Scientist: The starting design is a nanobody against an ATP-binding cassette domain-containing protein from Bacillales.

Target: HKTIEDNVAFGLKMQKVGKKKRLNAARSMLDHVGLSGFGRRFPEELSGGQQQRVALARALVANPRVLLMDEPFSALDKKKKKQR

Nanobody: EVQLVESGGGLVEAGGSLRLSCVASGLTDDLVIMAWFRQVPGQEREFVSHINVVIGDTYYADSVKGRFTISRDNAKNAMYLQMNELKPDDTAVYYCAAATLERLLRRGRGSVAFWGQGTQVTVSS

Predicted starting complex, target first:
Amino acid sequence: HKTIEDNVAFGLKMQKVGKKKRLNAARSMLDHVGLSGFGRRFPEELSGGQQQRVALARALVANPRVLLMDEPFSALDKKKKKQR
Amino acid sequence: EVQLVESGGGLVEAGGSLRLSCVASGLTDDLVIMAWFRQVPGQEREFVSHINVVIGDTYYADSVKGRFTISRDNAKNAMYLQMNELKPDDTAVYYCAAATLERLLRRGRGSVAFWGQGTQVTVSS
């Protein structure tokens, strides 16, 4: 199963960012969201609040501009729908 | 309360350059992303560029790559957009947007972004 830092870096992997660079970005973002040192852990080890912070880190690393849209945050996570 | 103020807009001939500034004030927690959007009246806001404040990565819309450069002064909560090789199609009101960590961790209610009032950029042919 994938570690937390692998999960956070997933979007960068899909953008073909090299492993060293994407994991460094993931670790930096995890530090910022208050999960320093959690990168090598697995999702099963996290509380719900910690999982929320991982999801945020993942979004911020990959394509954060969608988080700045005028729609509610939860709706922006489902950007597959364009209109409301 | 957080406020974003844009400046540096104006009228410029095609091929020219402008530098936009955005200054954030009233912050109570860390910025994590800052971005530029633009809007032509009657159209949806269009993404231009963003900077991830935490990791320093930048991203640009295809229409501006190679011509625009986003940067940030970490000490001043300020962001800049250097716009070179301007085209008439770049004419728009440019908006600064930002989000803080605490605002992004809130669930389900309202916009997570703070927006400035905008600065007009007009590129004549």
């Amino acid at each position: 199963h994938k570690t937390i830092e692998d999960n956070v870096a997933f979007g960068l992997k899909m953008q073909k960012v090299g492993k060293k660079k994407r994991l460094n970005a993931a670790r930096s973002m995890l530090d910022h969201v208050g999960l320093s040192g959690f990168g090598r852990r697995f999702p099963e080890e996290l509380s719900g609040g910690q999982q929320q912070r991982v999801a945020l880190a993942r979004a911020l690393v990959a394509n954060p501009r969608v988080l700045l849209m005028d729609e509610p945050f939860s709706a922006l996570d489902k950007k597959k729908k364009k209109q409301r | 309360e957080v406020q974003l103020v844009e400046s540096g807009g104006g009228l410029v001939e095609a091929g020219g350059s402008l530098r936009l500034s955005c200054v954030a004030s009233g912050l109570t927690d860390d910025l994590v992303i800052m971005a530029w959007f633009r809007q032509v009246p009657g159209q949806e806001r269009e993404f231009v560029s963003h900077i991830n404040v935490v990791i320093g990565d930048t991203y640009y819309a295809d229409s501006v790559k190679g011509r625009f450069t986003i940067s940030r002064d970490n000490a001043k909560n300020a962001m800049y957009l250097q716009m070179n090789e301007l085209k008439p199609d770049d004419t728009a009101v440019y908006y600064c947007a930002a989000a803080t960590l605490e605002r992004l961790l809130r669930r389900g209610r309202g916009s997570v972004a703070f927006w400035g009032q905008g600065t007009q950029v007009t590129v004549s042919s």

With residues numbered sequentially along each chain, how does it sit?

Colleague: CDR1 and CDR2 lie against a target stretch including M29, H32, L60 and P64. CDR3 reaches target Q52, R53, L56, L67 and L68, while framework F37 and F47 cover target R65, L68 and M69. Every structure and binding outcome here is computed, not measured.

Scientist: The first mutant combines N52M, L104W, R106L and G110M. Binder N52 hydrogen-bonds to the target's L60 backbone, L104 rests on target L56 and L67, and the other two lack steady contacts. What happens?

Colleague: It comes out behind in the prediction, with no reliable pose. Methionine cannot replace asparagine's hydrogen bond, and tryptophan may crowd the site, but neither is tested alone.

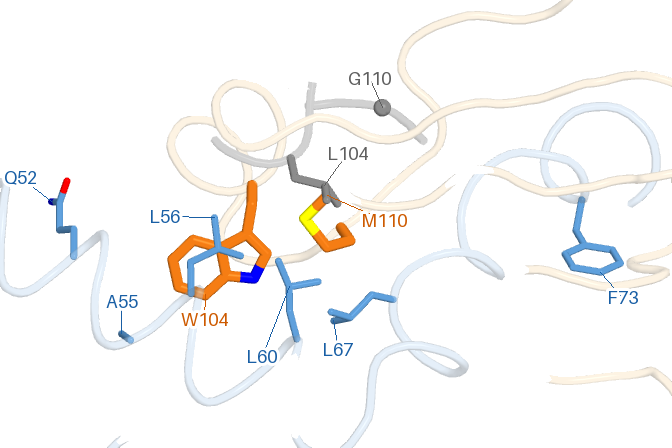
L104W and G110M near target L56, L60 and L67, with old side chains gray, new ones orange and target residues blue. In every panel, a dashed line is a polar contact in that particular model; a bond that most other predictions lack is treated as absent in the text.

Scientist: What about V54Q with V112I? Binder V54 leans on target M29 and H32, and V112 grazes target L67.

Colleague: The pair falls behind the parent, and its placement is uncertain. Polar glutamine may suit the surface around M29 poorly, though V112I could also contribute.

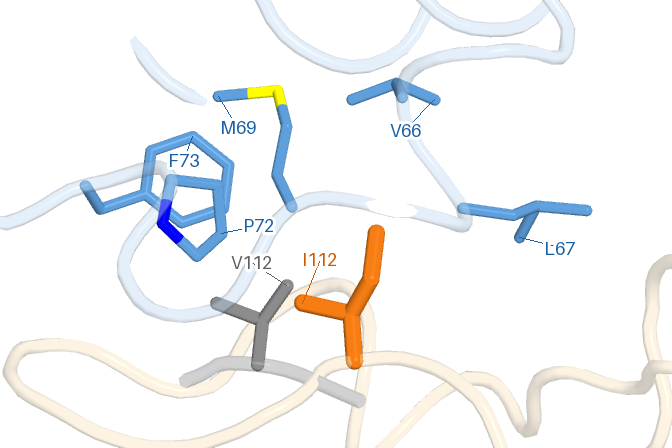
V112I near target V66, L67 and M69.

Scientist: Next come A98F, L105Y, R107K and G110L. A98 brushes target L68, and G110 has no stable partner. R107 and the L105 backbone hydrogen-bond to target Q52, and L105 also lies against target R53 and L56.

Colleague: The prediction puts this mutant behind, without a trustworthy pose. The added bulk may not fit, or lysine may fail to reproduce arginine's bond.

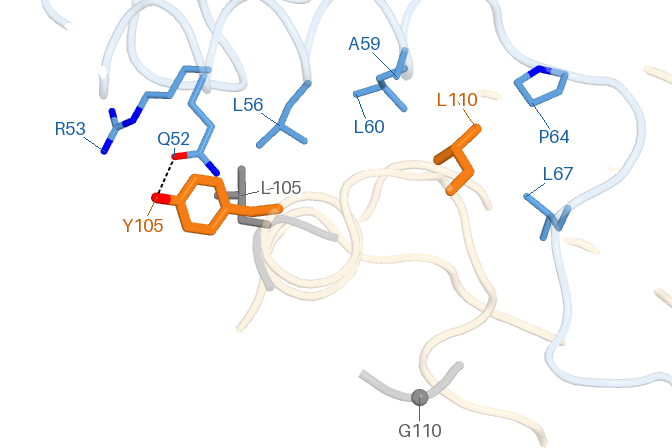
L105Y and G110L near target Q52, R53, L56 and L60.

Scientist: And A35W, H50I, V54T and R106V? A35 skims target L68, H50 meets target P64, V54 covers target M29 and H32, and R106 has no regular contact.

Colleague: Behind as well, with no dependable pose. Tryptophan could be too large for an alanine's space, but the causes cannot be separated.

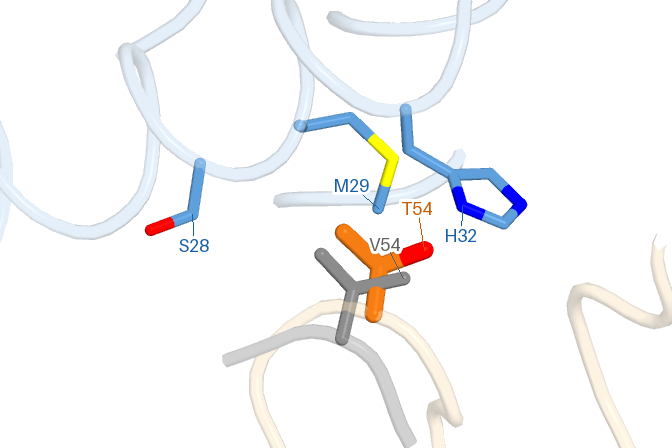
V54T beside target S28, M29 and H32.

Scientist: Suppose A98G and L105G trim the side chains lying near target L68 and against target R53 and L56.

Colleague: That mutant comes out behind, and its pose is unresolved. Glycine removes leucine's nonpolar surface and adds flexibility, either of which might loosen CDR3.

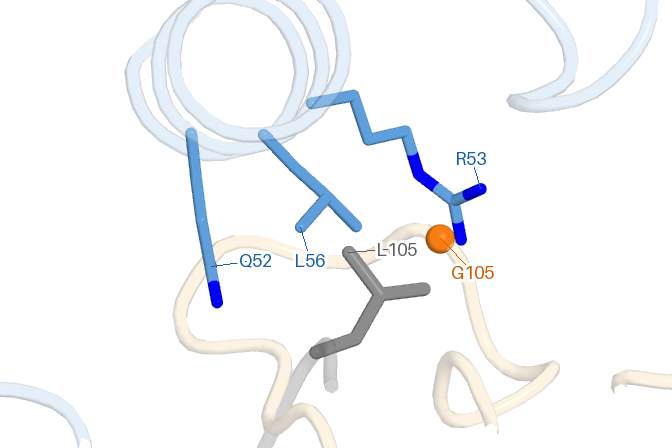
L105G, laid onto the parent's pose, beside target Q52, R53 and L56.

Scientist: What does V32S do alone? That CDR1 valine sits against target H32 and L60.

Colleague: It comes out ahead in the prediction and becomes the parent. Serine keeps both neighbors and hydrogen-bonds to target H32, while binder I33 gains target L60 and L67. A small hydroxyl group probably suits the histidine's polar ring better than valine does.

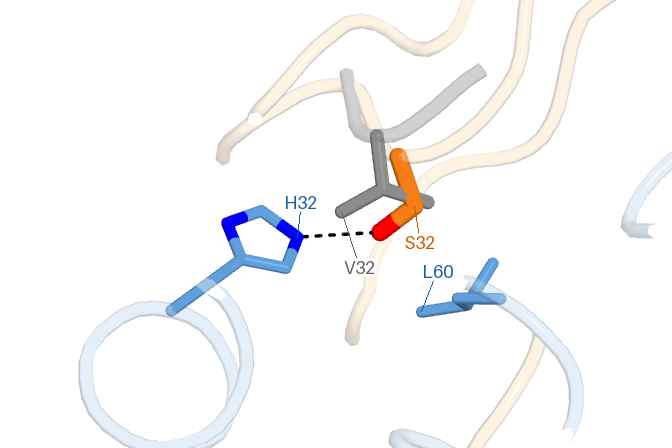
V32S beside target H32 and L60.

Scientist: Now N52Y, replacing the asparagine bonded to the target's L60 backbone?

Colleague: It lands far behind the new parent, with no credible pose. A short amide can reach a backbone group in tight quarters, where tyrosine probably cannot fit or reproduce the bond.

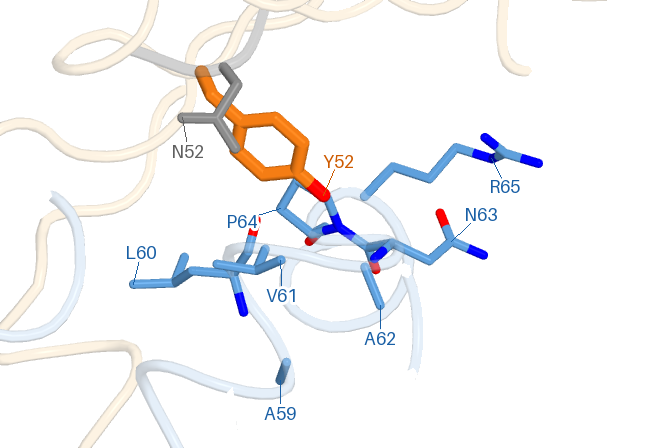
N52Y, laid onto the parent's pose, near target L60, V61 and P64.

Scientist: How about L31K with L105F? Binder L31 only brushes target H32, while L105 lies on target R53 and L56.

Colleague: The prediction places them far behind and settles on no pose. This pair alone cannot show whether the new charge or the ring is responsible.

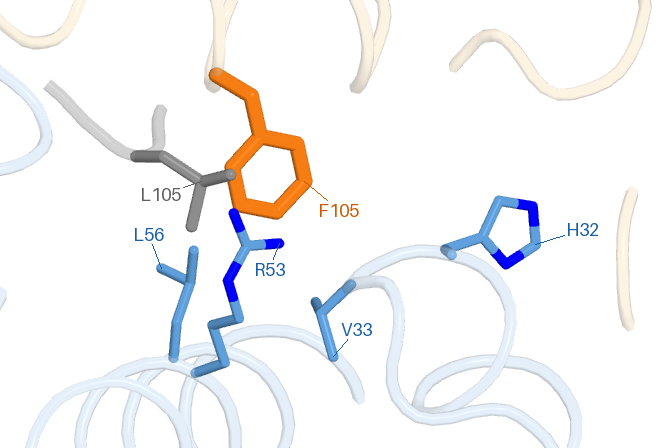
L105F near target H32, V33, R53 and L56.

Scientist: Then L31K by itself, at that light contact with target H32?

Colleague: Also far behind, and unreliably placed. So L31K suffices for a large loss, leaving the effect of L105F unknown. The slight contact doesn't explain it; perhaps leucine supports the shape of CDR1.

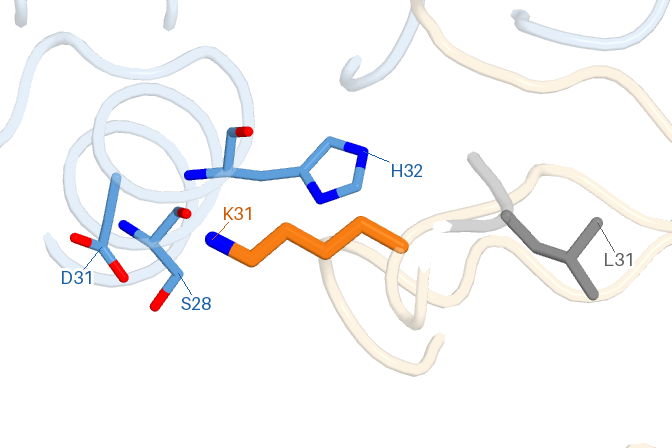
L31K, laid onto the parent's pose, near target S28, D31 and H32.

Scientist: Take I33V and S111Y. Binder I33 touches target L60, P64, L67 and L68, and S111 touches target E71.

Colleague: They come out about level, so the parent stays. Valine retains only P64 and L68, and tyrosine finds no steady partner. The lost contacts seem dispensable in this pose.

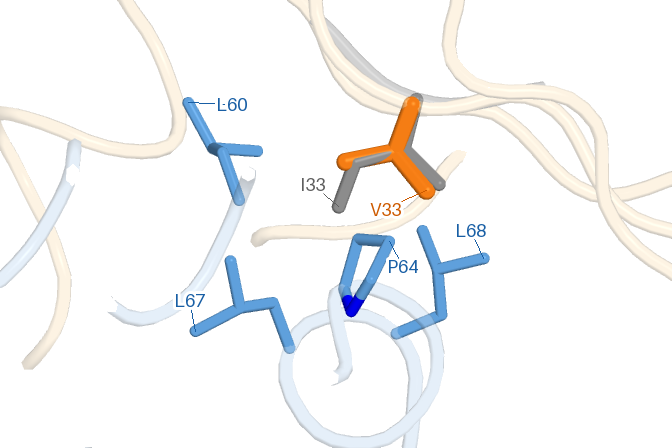
I33V among target L60, P64, L67 and L68.

Scientist: What of D30K with G110P? D30 now just grazes target H32, and G110 still lacks a lasting contact.

Colleague: This mutant comes out ahead, and both substitutions carry forward. Lysine lies along target H32 and hydrogen-bonds to its backbone, while proline settles against target A59, L60 and P64. The pose shifts: binder R103 forms a salt bridge with target D70, L104 gains target L60 and R109 gains target L68, though S32 and I33 lose some packing. Lysine's reach and proline's rigid, nonpolar ring may both help.

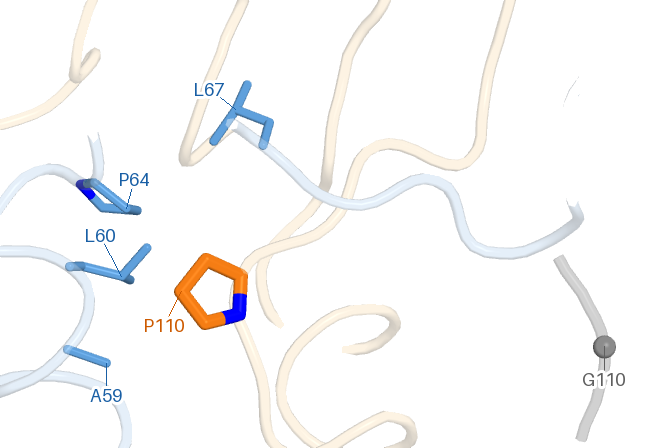
G110P near target A59, L60, P64 and L67, with the old binder laid onto the new pose.

Scientist: And L105H? The leucine rests on target R53 and L56, its backbone bonded to target Q52.

Colleague: Far behind in the prediction, without a convincing pose. Histidine is flat and polar, so this spot probably favors leucine's shape and greasiness. That fits the tyrosine, glycine and phenylalanine mutants, although they carry other changes.

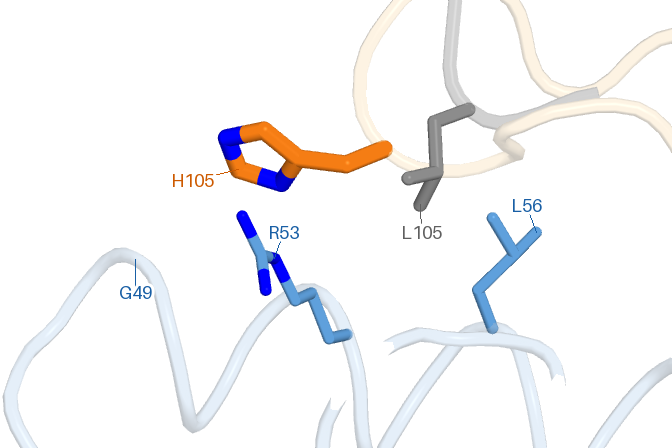
L105H near target G49, R53 and L56.

Scientist: Consider D57N, S111T, V112L and A113D. The D57 backbone bonds to target N63. S111 touches target L68 and bonds to D70. V112 pairs backbones with target L68 and D70 and touches M69, and A113 meets target D70.

Colleague: Together they come out ahead, making a new parent. The pose shifts again: L112 rests on target L68, N57 skims target L12 and V61, and T111 and D113 have no steady partners. Binder R103 and R107 lose salt bridges to target D70, and R109 leaves target L68. With so much lost, the contacts don't explain the gain.

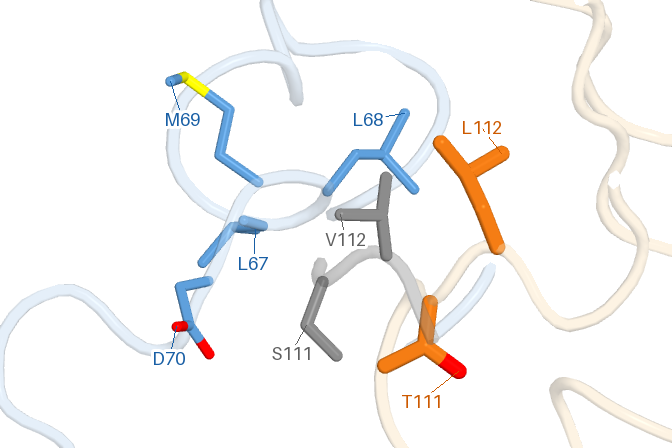
V112L and S111T near target L67, L68, M69 and D70.

Scientist: What about R109H and P110L? R109 now forms a salt bridge with target E71, and P110 covers target A59 and L60.

Colleague: The prediction is essentially unchanged, and the parent is kept. Histidine loses E71, while leucine covers the same residues as proline. Target L60 gains binder S32 and loses L104. The salt bridge may be dispensable, and either nonpolar residue seems to serve at 110.

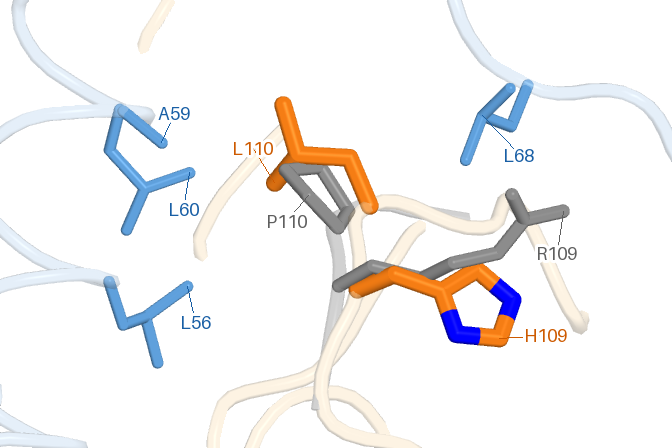
P110L and R109H near target L56, A59, L60 and L68, with the old binder laid onto the new pose.

Scientist: Now N52Y with N57S? N52 still bonds to the target's L60 backbone, and N57 lightly touches target L12 and V61.

Colleague: They fall far behind, with no secure pose. N52Y alone does likewise in an earlier parent, so it is the likelier cause.

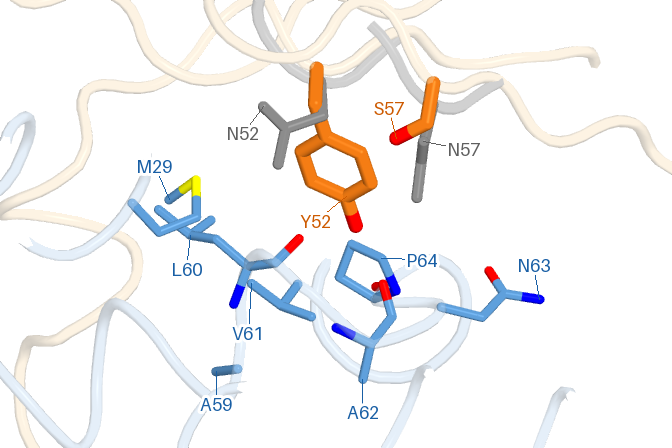
N52Y and N57S, laid onto the parent's pose, near target L60, V61 and N63.

Scientist: And K30H with L31S? K30 lies along target H32 and bonds to its backbone, while L31 brushes it.

Colleague: This one comes out behind. Both new residues only graze H32, and binder L105 loses its backbone bond to target Q52. Histidine may lack lysine's reach, though losing L31 could matter too.

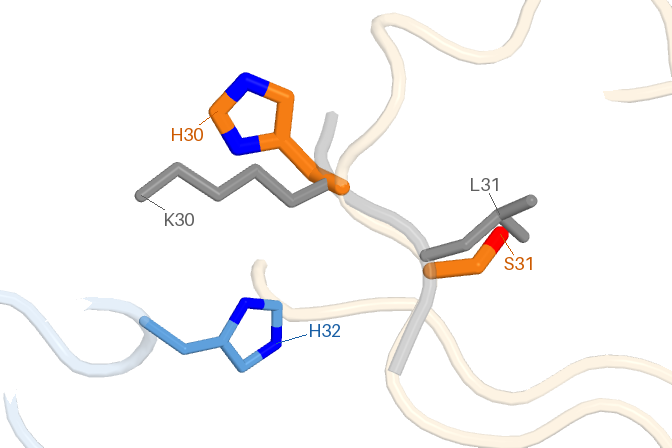
K30H and L31S beside target H32, with the old binder laid onto the new pose.

Scientist: How do K30S, N57S, T111S and L112I fare? K30 holds target H32, N57 skims target L12 and V61, T111 has no steady partner, and L112 rests on target L68.

Colleague: Far behind in the prediction. In a shifted pose, S30, S111 and I112 merely graze target H32, L67 and L68 respectively, S57 has no stable contact, and binder F47 gains target L68. Losing the lysine's bond and leucine's packing is a plausible cause.

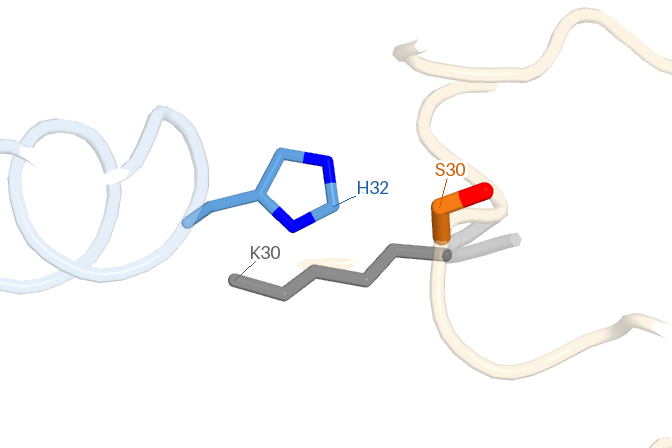
K30S beside target H32, with the old binder laid onto the new pose.

Scientist: Which design is best overall?

Colleague: The one carrying D30K, V32S, D57N, G110P, S111T, V112L and A113D. It comes out far ahead of the start, with a confidently predicted interface.

Its sequence: EVQLVESGGGLVEAGGSLRLSCVASGLTDKLSIMAWFRQVPGQEREFVSHINVVIGNTYYADSVKGRFTISRDNAKNAMYLQMNELKPDDTAVYYCAAATLERLLRRGRPTLDFWGQGTQVTVSS

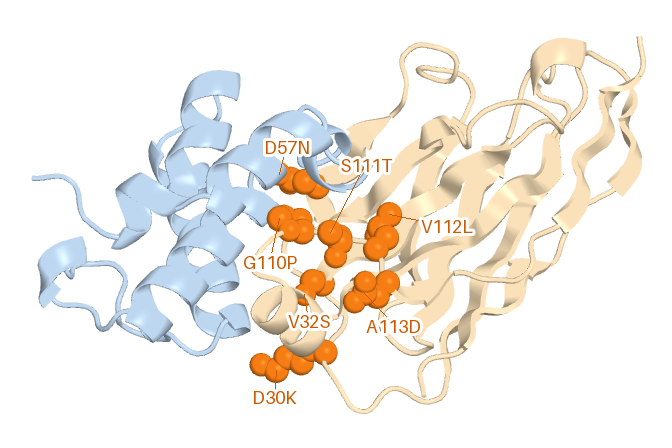
The final complex, target pale blue and binder pale orange, with side chains that differ from the start as orange spheres.

Scientist: So what does this target want?

Colleague: The predictions favor hydrogen bonds around a nonpolar center. Target H32 suits a small hydroxyl at binder 32 and probably a long lysine at 30. The target's L60 backbone suits asparagine at 52, and its R53 and L56 suit leucine at 105. These preferences have single-substitution support at 32, 52 and 105.

Less directly, the models favor nonpolar side chains at binder 54 and 55 against target M29, at 33, 104 and 110 around target L60, and at 112 on target L68. Keep leucine at 31 despite its light contact. Avoid lysine there, tyrosine at 52 and histidine at 105, and don't assume that extra salt bridges improve predicted binding.